Reading a minibinder interface one mutation at a time

The target is a Paenibacillus protein containing an HTH-type transcriptional repressor NicS C-terminal domain, and the sequence here may cover just one domain.

Target sequence: MVKRADQTGEQITGSFISELLKDEQVLQDASAFKTFLEYWTRQTVSFLLEHRSYLRILFWEAAEGWKTWNQITYRPEDDPQMHELAMAAQRNGILRQDLDPALFPMLIMNVIAMTLQSSSRFEHLFGSPDSPQIREQTTQQIVQFIIHGVMEPSLL

Its binding site is mostly helical, with some neighboring loops, and the binder is a 66-residue minibinder.

Starting design: HEFYKGQDPIQLLIAAVEDYELTTVEEALAFRQAMLDEGFPVLPEADAIILAKKAIEFEEPERRLQ

Modelled complex:
């Protein structure tokens, strides 16, 4: 099966994994990994909110069947290093044992992208997504969801 | 260009089309070359052409409304 649905997560995951490779301690220390997840998530949220066209193009592509993405050769998800780093974090006891390491990067990105894409639809629940206070509240919820969703519970 | 650190090359290219209001593939390739000259990872040229065309086409209606 072609991994068309996963391409969004894998594109951002290439940047995520390359930052992990700069500091081996992140893969071996739960506190460092948690701090890295928060940092990277916040940087990604900030980037996506400042570049609204990226999300709009991404979801338009998904609706059209990924025509443009399927034409390009850049496939960071095919890099075995990305999968190996997730497996290493799991072997080190940092990622929960019931998490498929192949899904780890895609799940993180999908949570971020879909939450931000949907925020204007849910203004009646959360307030305006243009409010800095609402953005911080939403970002904090995304950060907590990701941390508690992927990290070994006994380390939190 | 500090704002582009930590993002993948697809994100960088699409963001540049929006940020610098790029209207041609040639402008997008010039941005790509500048990033490459500064040591950032960039898309292969053929990929950059494909994605730049998409990003520019996507922006054209919004720019007319502004």

At the start, binder helix 1 lies against target F47, H51 and Y54, while helix 3 runs from target I72 and T73 toward the charged E61 and R56. All effects on binding are estimated from modeled structures, and neither the structures nor the effects have been tested experimentally.

Trial 1 makes F3Q in the binder's opening loop, where the phenylalanine has no lasting contact with the target. The mutation is predicted to be harmless but no help, so the starting design remains the running best. In a shifted pose, the glutamine rests on target H51, binder Y4 meets target F47, and binder I14 meets target S53. Added contacts do not always mean a better design.

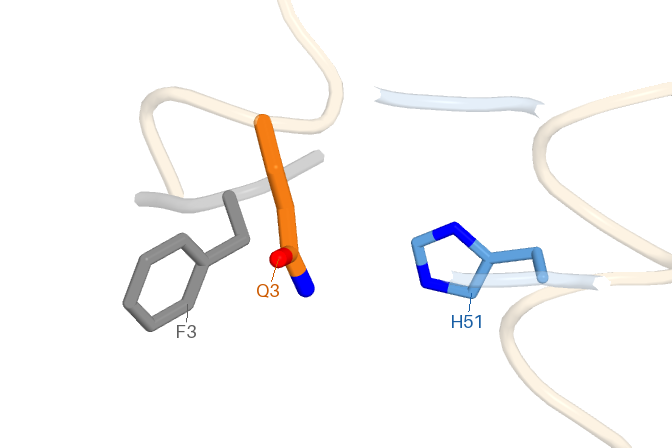
F3Q beside target H51, with the old side chain in gray, the new one in orange and target residues in blue. Dashes in these pictures mark polar contacts in a single prediction; only those that persist from model to model count as bonds in the text.

Trial 2, Q11W, replaces a helix 1 glutamine that lies against target F47 and Y54. The variant underperforms in silico. Tryptophan keeps both partners, reaches target L48 and M109, and hydrogen bonds to Y54, but the pose moves. Making room for the large ring may compromise the fit elsewhere.

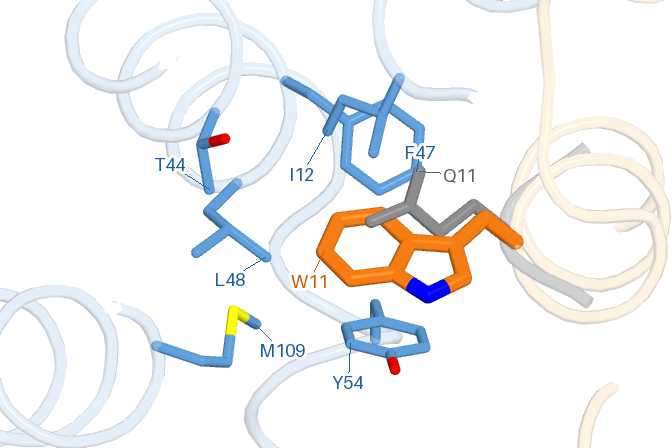
Q11W among target F47, L48, Y54 and M109.

Trial 3 is L12V, at a helix 1 leucine with no consistent target partner. It comes out ahead in the prediction and becomes the running best. Valine only grazes target F47, but the binder resettles: its F3 meets target H51, its Y4 meets target F47, and its D8 hydrogen bonds to target Y74. The benefit is probably indirect, with the smaller side chain letting the opening loop sit better.

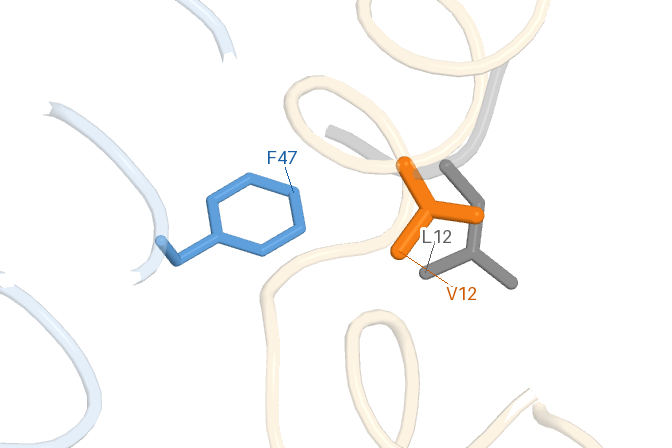
L12V near target F47.

Trial 4, E18R, reverses a charge on helix 1, where the glutamate touches target H51 and hydrogen bonds to the backbone and side chain of target S53. The change is computed to be unfavorable. Arginine still touches S53, but those hydrogen bonds disappear, as does the one from binder E59. It cannot accept hydrogen bonds as glutamate does, and nearby target R56 probably repels it.

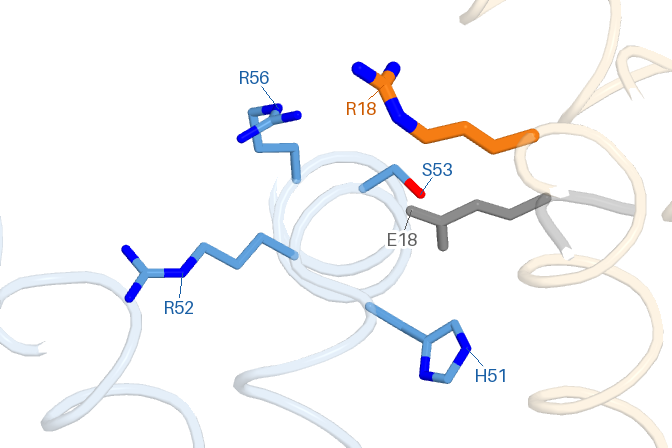
E18R with target H51, R52, S53 and R56.

In trial 5, A15V enlarges a helix 1 alanine nestled against target F47 and H51. This variant is expected to be a weaker binder. Valine keeps the same neighbors, but the pose changes, separating binder Y4, I14 and E18 from target F47, S53 and H51, respectively. The space seems too tight for a branched side chain.

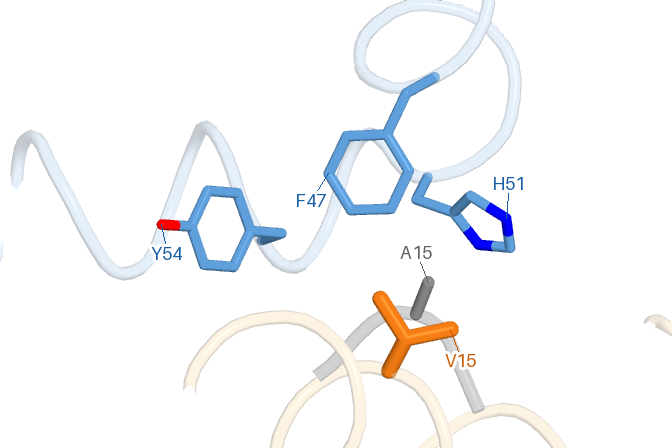
A15V facing target F47, H51 and Y54.

Trial 6 moves to helix 2 with A34F, at an alanine that makes no regular target contact. The mutation is predicted to be harmful. Phenylalanine finds no partner either, and binder D8 loses its hold on target Y74. The contacts do not show how one change leads to the other.

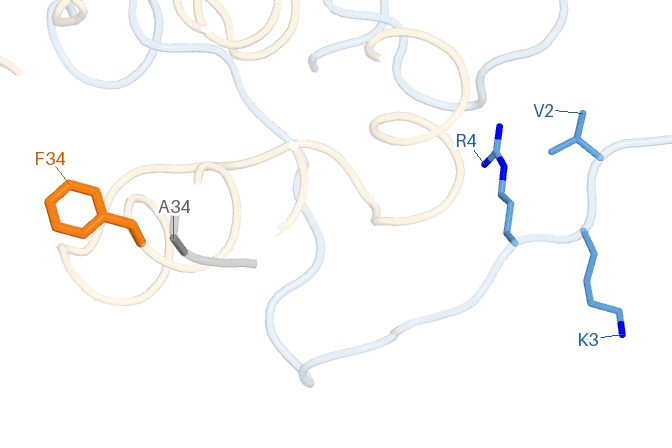
A34F with target V2, K3 and R4.

Trial 7, D8T, alters the loop aspartate that touches and hydrogen bonds to target Y74. It comes out behind in the prediction. Threonine touches target Y74 and P76 without the hydrogen bond, and as the pose shifts, binder Y4 leaves target F47 and binder I14 leaves target S53 and I57. The aspartate's bond may help position the start of helix 1.

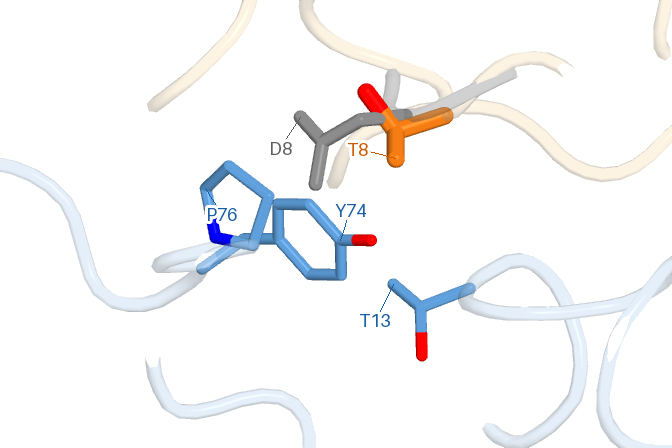
D8T near target T13, Y74 and P76.

Trial 8 makes L36K on helix 2, where the leucine just brushes target Q7. The result is computed to be unfavorable. Lysine has no stable target contact, the binder moves, and its D8 again parts from target Y74. That uncompensated loss may account for the decline.

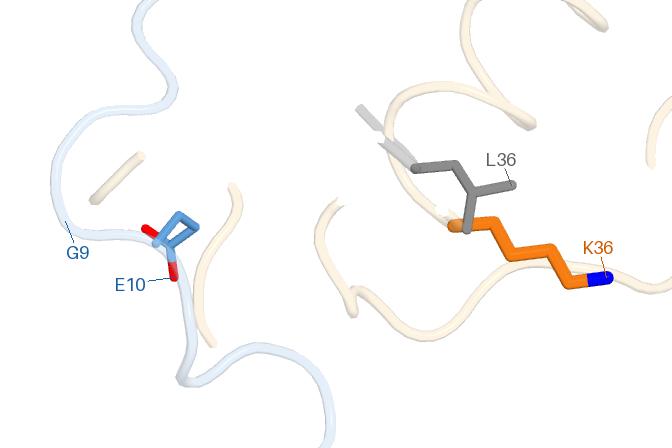
L36K with target G9 and E10.

Trial 9 applies F3Q to the design carrying L12V, in which the phenylalanine lies against target F47 and H51. The variant outperforms the running best in silico, and the mutation is kept. Glutamine hydrogen bonds to target H51, while binder D8 and P9 gain contact with target F16. In trial 1 it touched H51 without bonding, so L12V may have placed the loop where an amide can pair with the histidine.

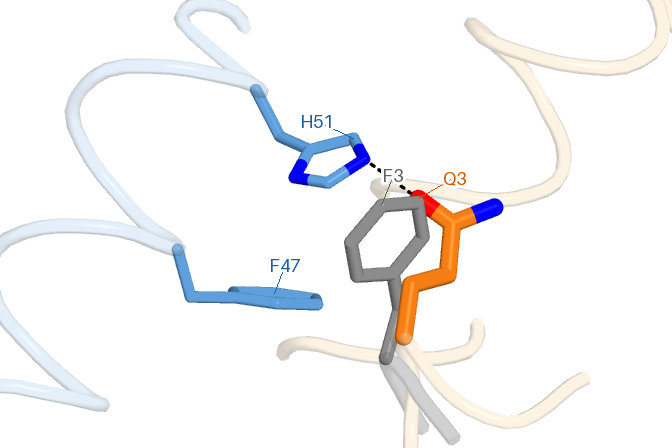
F3Q beside target F47 and H51.

Trial 10, K54L, replaces a helix 3 lysine that forms salt bridges with target E61 and E64 and leans on target T68. The mutation is predicted to be very harmful. Leucine touches target I57, E61 and T68, but the salt bridges vanish, the pose shifts, and binder Q3, Y4 and D8 all lose contacts. A hydrocarbon is probably a poor substitute for a positive charge beside this acidic patch.

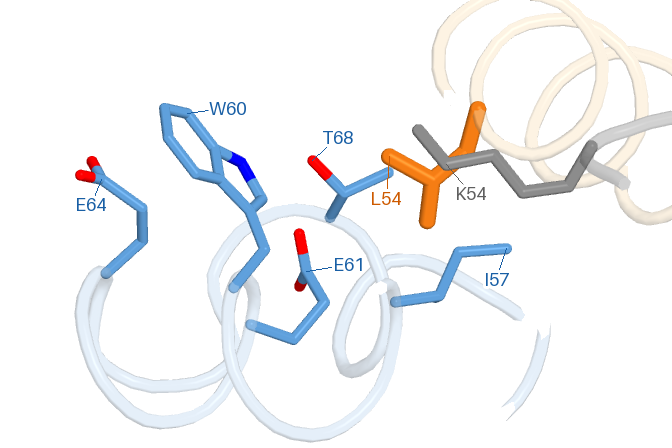
K54L among target I57, W60, E61, E64 and T68.

Trial 11 is D47V, also on helix 3. The aspartate sits against target I72 and T73, hydrogen bonding to the T73 side chain and the backbone of T73 and Y74. The variant comes out far behind in the prediction. It cannot be placed reliably on the target, so its contacts are unknown. Valine's side chain cannot hydrogen bond, which suggests that an anchor to this target loop is lost.

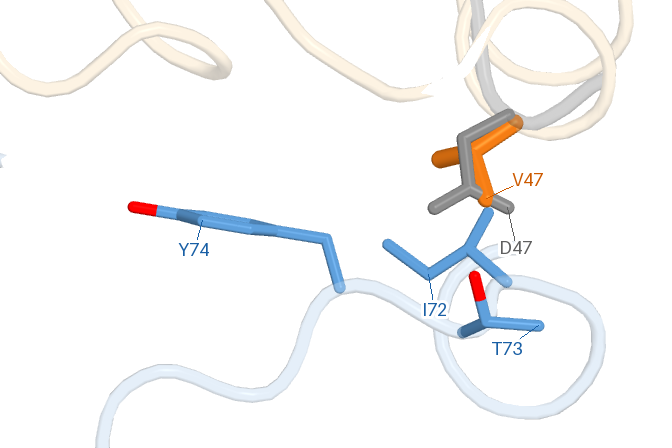
D47V laid onto the earlier design's pose, with target I72, T73 and Y74.

Trial 12 makes Q7H in the binder's opening loop, where the glutamine rests on target F47. The mutation is predicted to be helpful and joins L12V and F3Q in the running best. Histidine keeps F47 and also reaches target Q43, although binder P9 loses target F16. Its flat ring may fit this helical surface better than a flexible glutamine does.

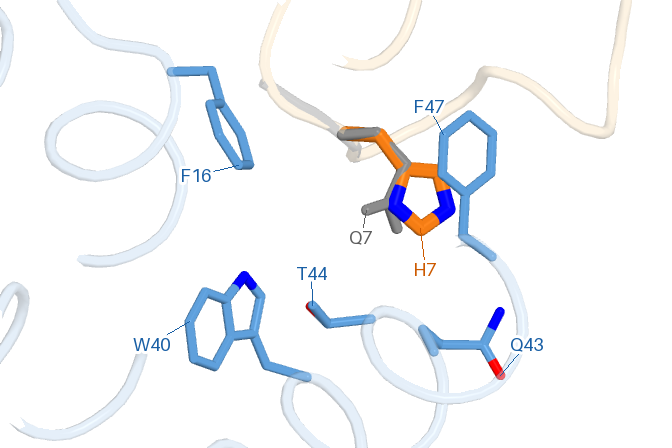
Binder Q7H with target F16, W40, Q43, T44 and F47.

Trial 13, A46D, puts a charge on helix 3 at an alanine with no persistent target contact. It comes out about level in the prediction and is not kept. Aspartate does not engage the target either, and is presumably accommodated by solvent.

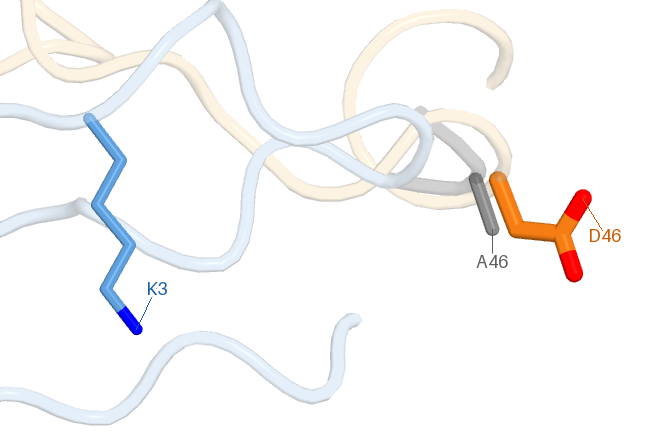
A46D with target K3.

Trial 14 repeats L36K on the present running best, where the leucine has no dependable target contact. The change is computed to be roughly neutral, and leucine stays. Lysine now touches target Q7 and hydrogen bonds to its backbone, a bond perhaps too exposed to add much. Comparison with trial 8 shows that a mutation's predicted effect can depend on the rest of the design.

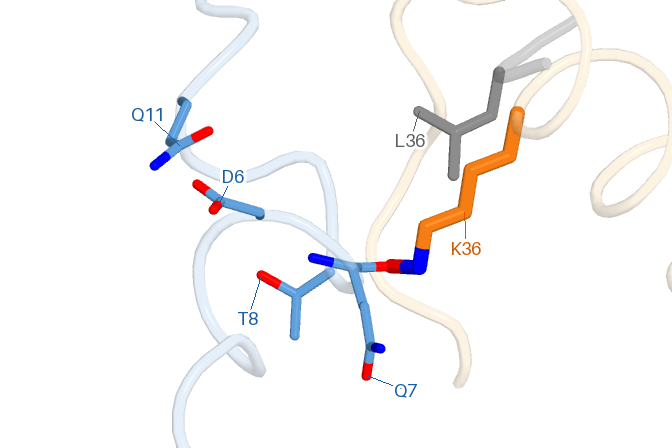
L36K near target D6, Q7, T8 and Q11.

Trial 15 is E45F, at a glutamate that begins helix 3 and has no steady partner on the target. The variant is expected to be a much weaker binder. Modeling yields no trustworthy arrangement of the complex. A bulky hydrophobic ring might disturb the start of the helix, but the contacts offer no explanation.

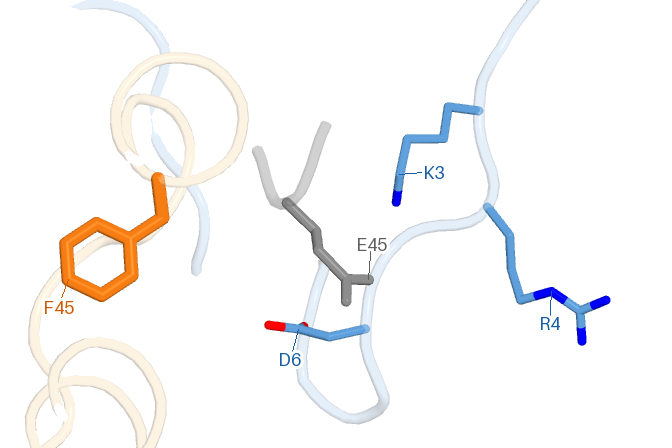
E45F laid onto the earlier design's pose, with target K3, R4 and D6.

Trial 16, P44M, changes the loop proline just before helix 3, which lies against target I12. It underperforms by a wide margin in silico. No reliable pose emerges. Proline restricts the backbone, so a flexible methionine may loosen the turn that presents binder L43 and D47 to the target.

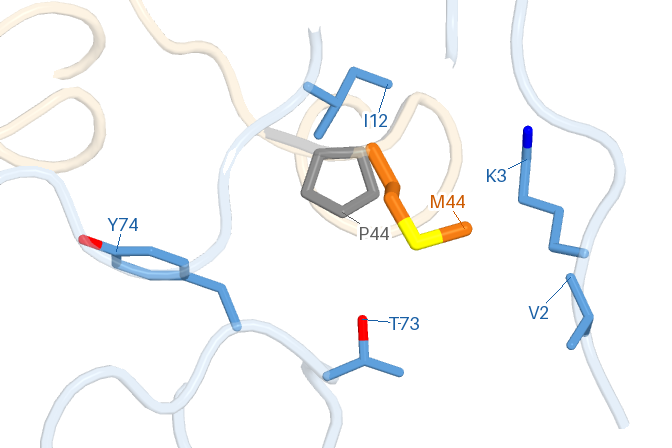
P44M laid onto the earlier design's pose, with target I12, T73 and Y74.

Trial 17, E45N, substitutes a small neutral amide for the glutamate at the start of helix 3, which still lacks a lasting target contact. This is computed to be strongly unfavorable, and the binder's placement is again uncertain. Since polar and aromatic replacements both fare poorly, bulk alone is an unlikely cause. The negative charge may stabilize the helix's amino end or attract target K3 and R4 from a distance.

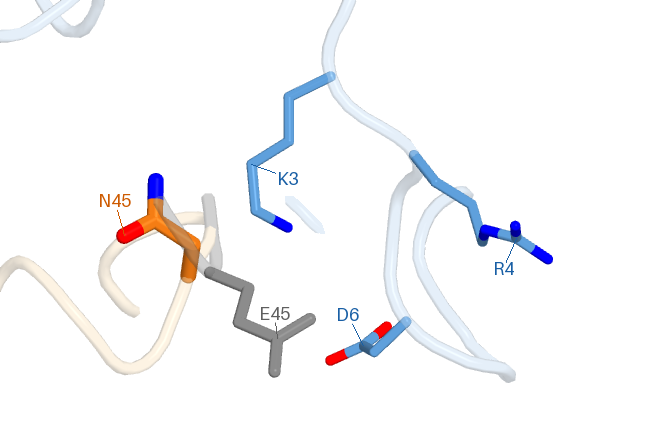
E45N laid onto the earlier design's pose, with target K3, R4 and D6.

The best design overall is that of trial 12, carrying F3Q, Q7H and L12V, and it is expected to be a much stronger binder than the start. Its modeled interface is confident.

Final design: HEQYKGHDPIQVLIAAVEDYELTTVEEALAFRQAMLDEGFPVLPEADAIILAKKAIEFEEPERRLQ

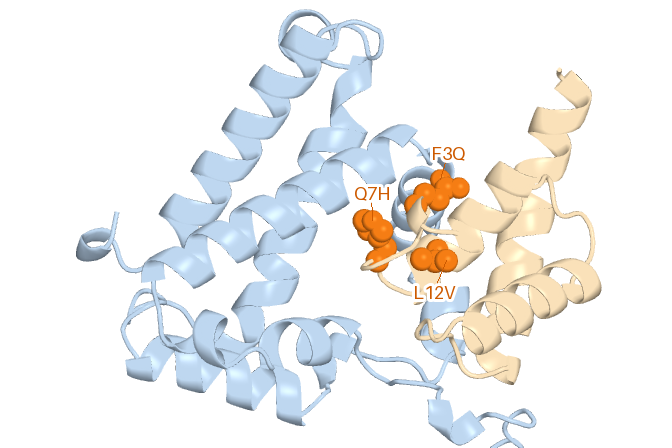
The whole final complex, with the target in pale blue, the binder in pale orange and side chains that differ from the start as orange spheres.

Around target F47, H51 and S53, the predictions favor close fit and well-placed polar groups. In the binder, that means glutamine at 3 to hydrogen bond with target H51, histidine at 7 against target Q43 and F47, and glutamate at 18 to accept hydrogen bonds from target S53. Size matters on helix 1, where glutamine is preferred to tryptophan at 11, valine to leucine at 12, and alanine to valine at 15.

Across the rest of the site, they favor binder aspartates at 8 and 47 to hydrogen bond with the target loop bearing T73 and Y74, and lysine at 54 facing target E61. Binder I10, I14, I50, L51 and F58 supply hydrophobic packing in the model, though no trial varies them. The predictions argue against crowding helix 1, placing a positive charge near target R56, swapping the charged anchors for hydrophobic residues, and replacing binder P44 or E45, which appear to matter more than their contacts suggest.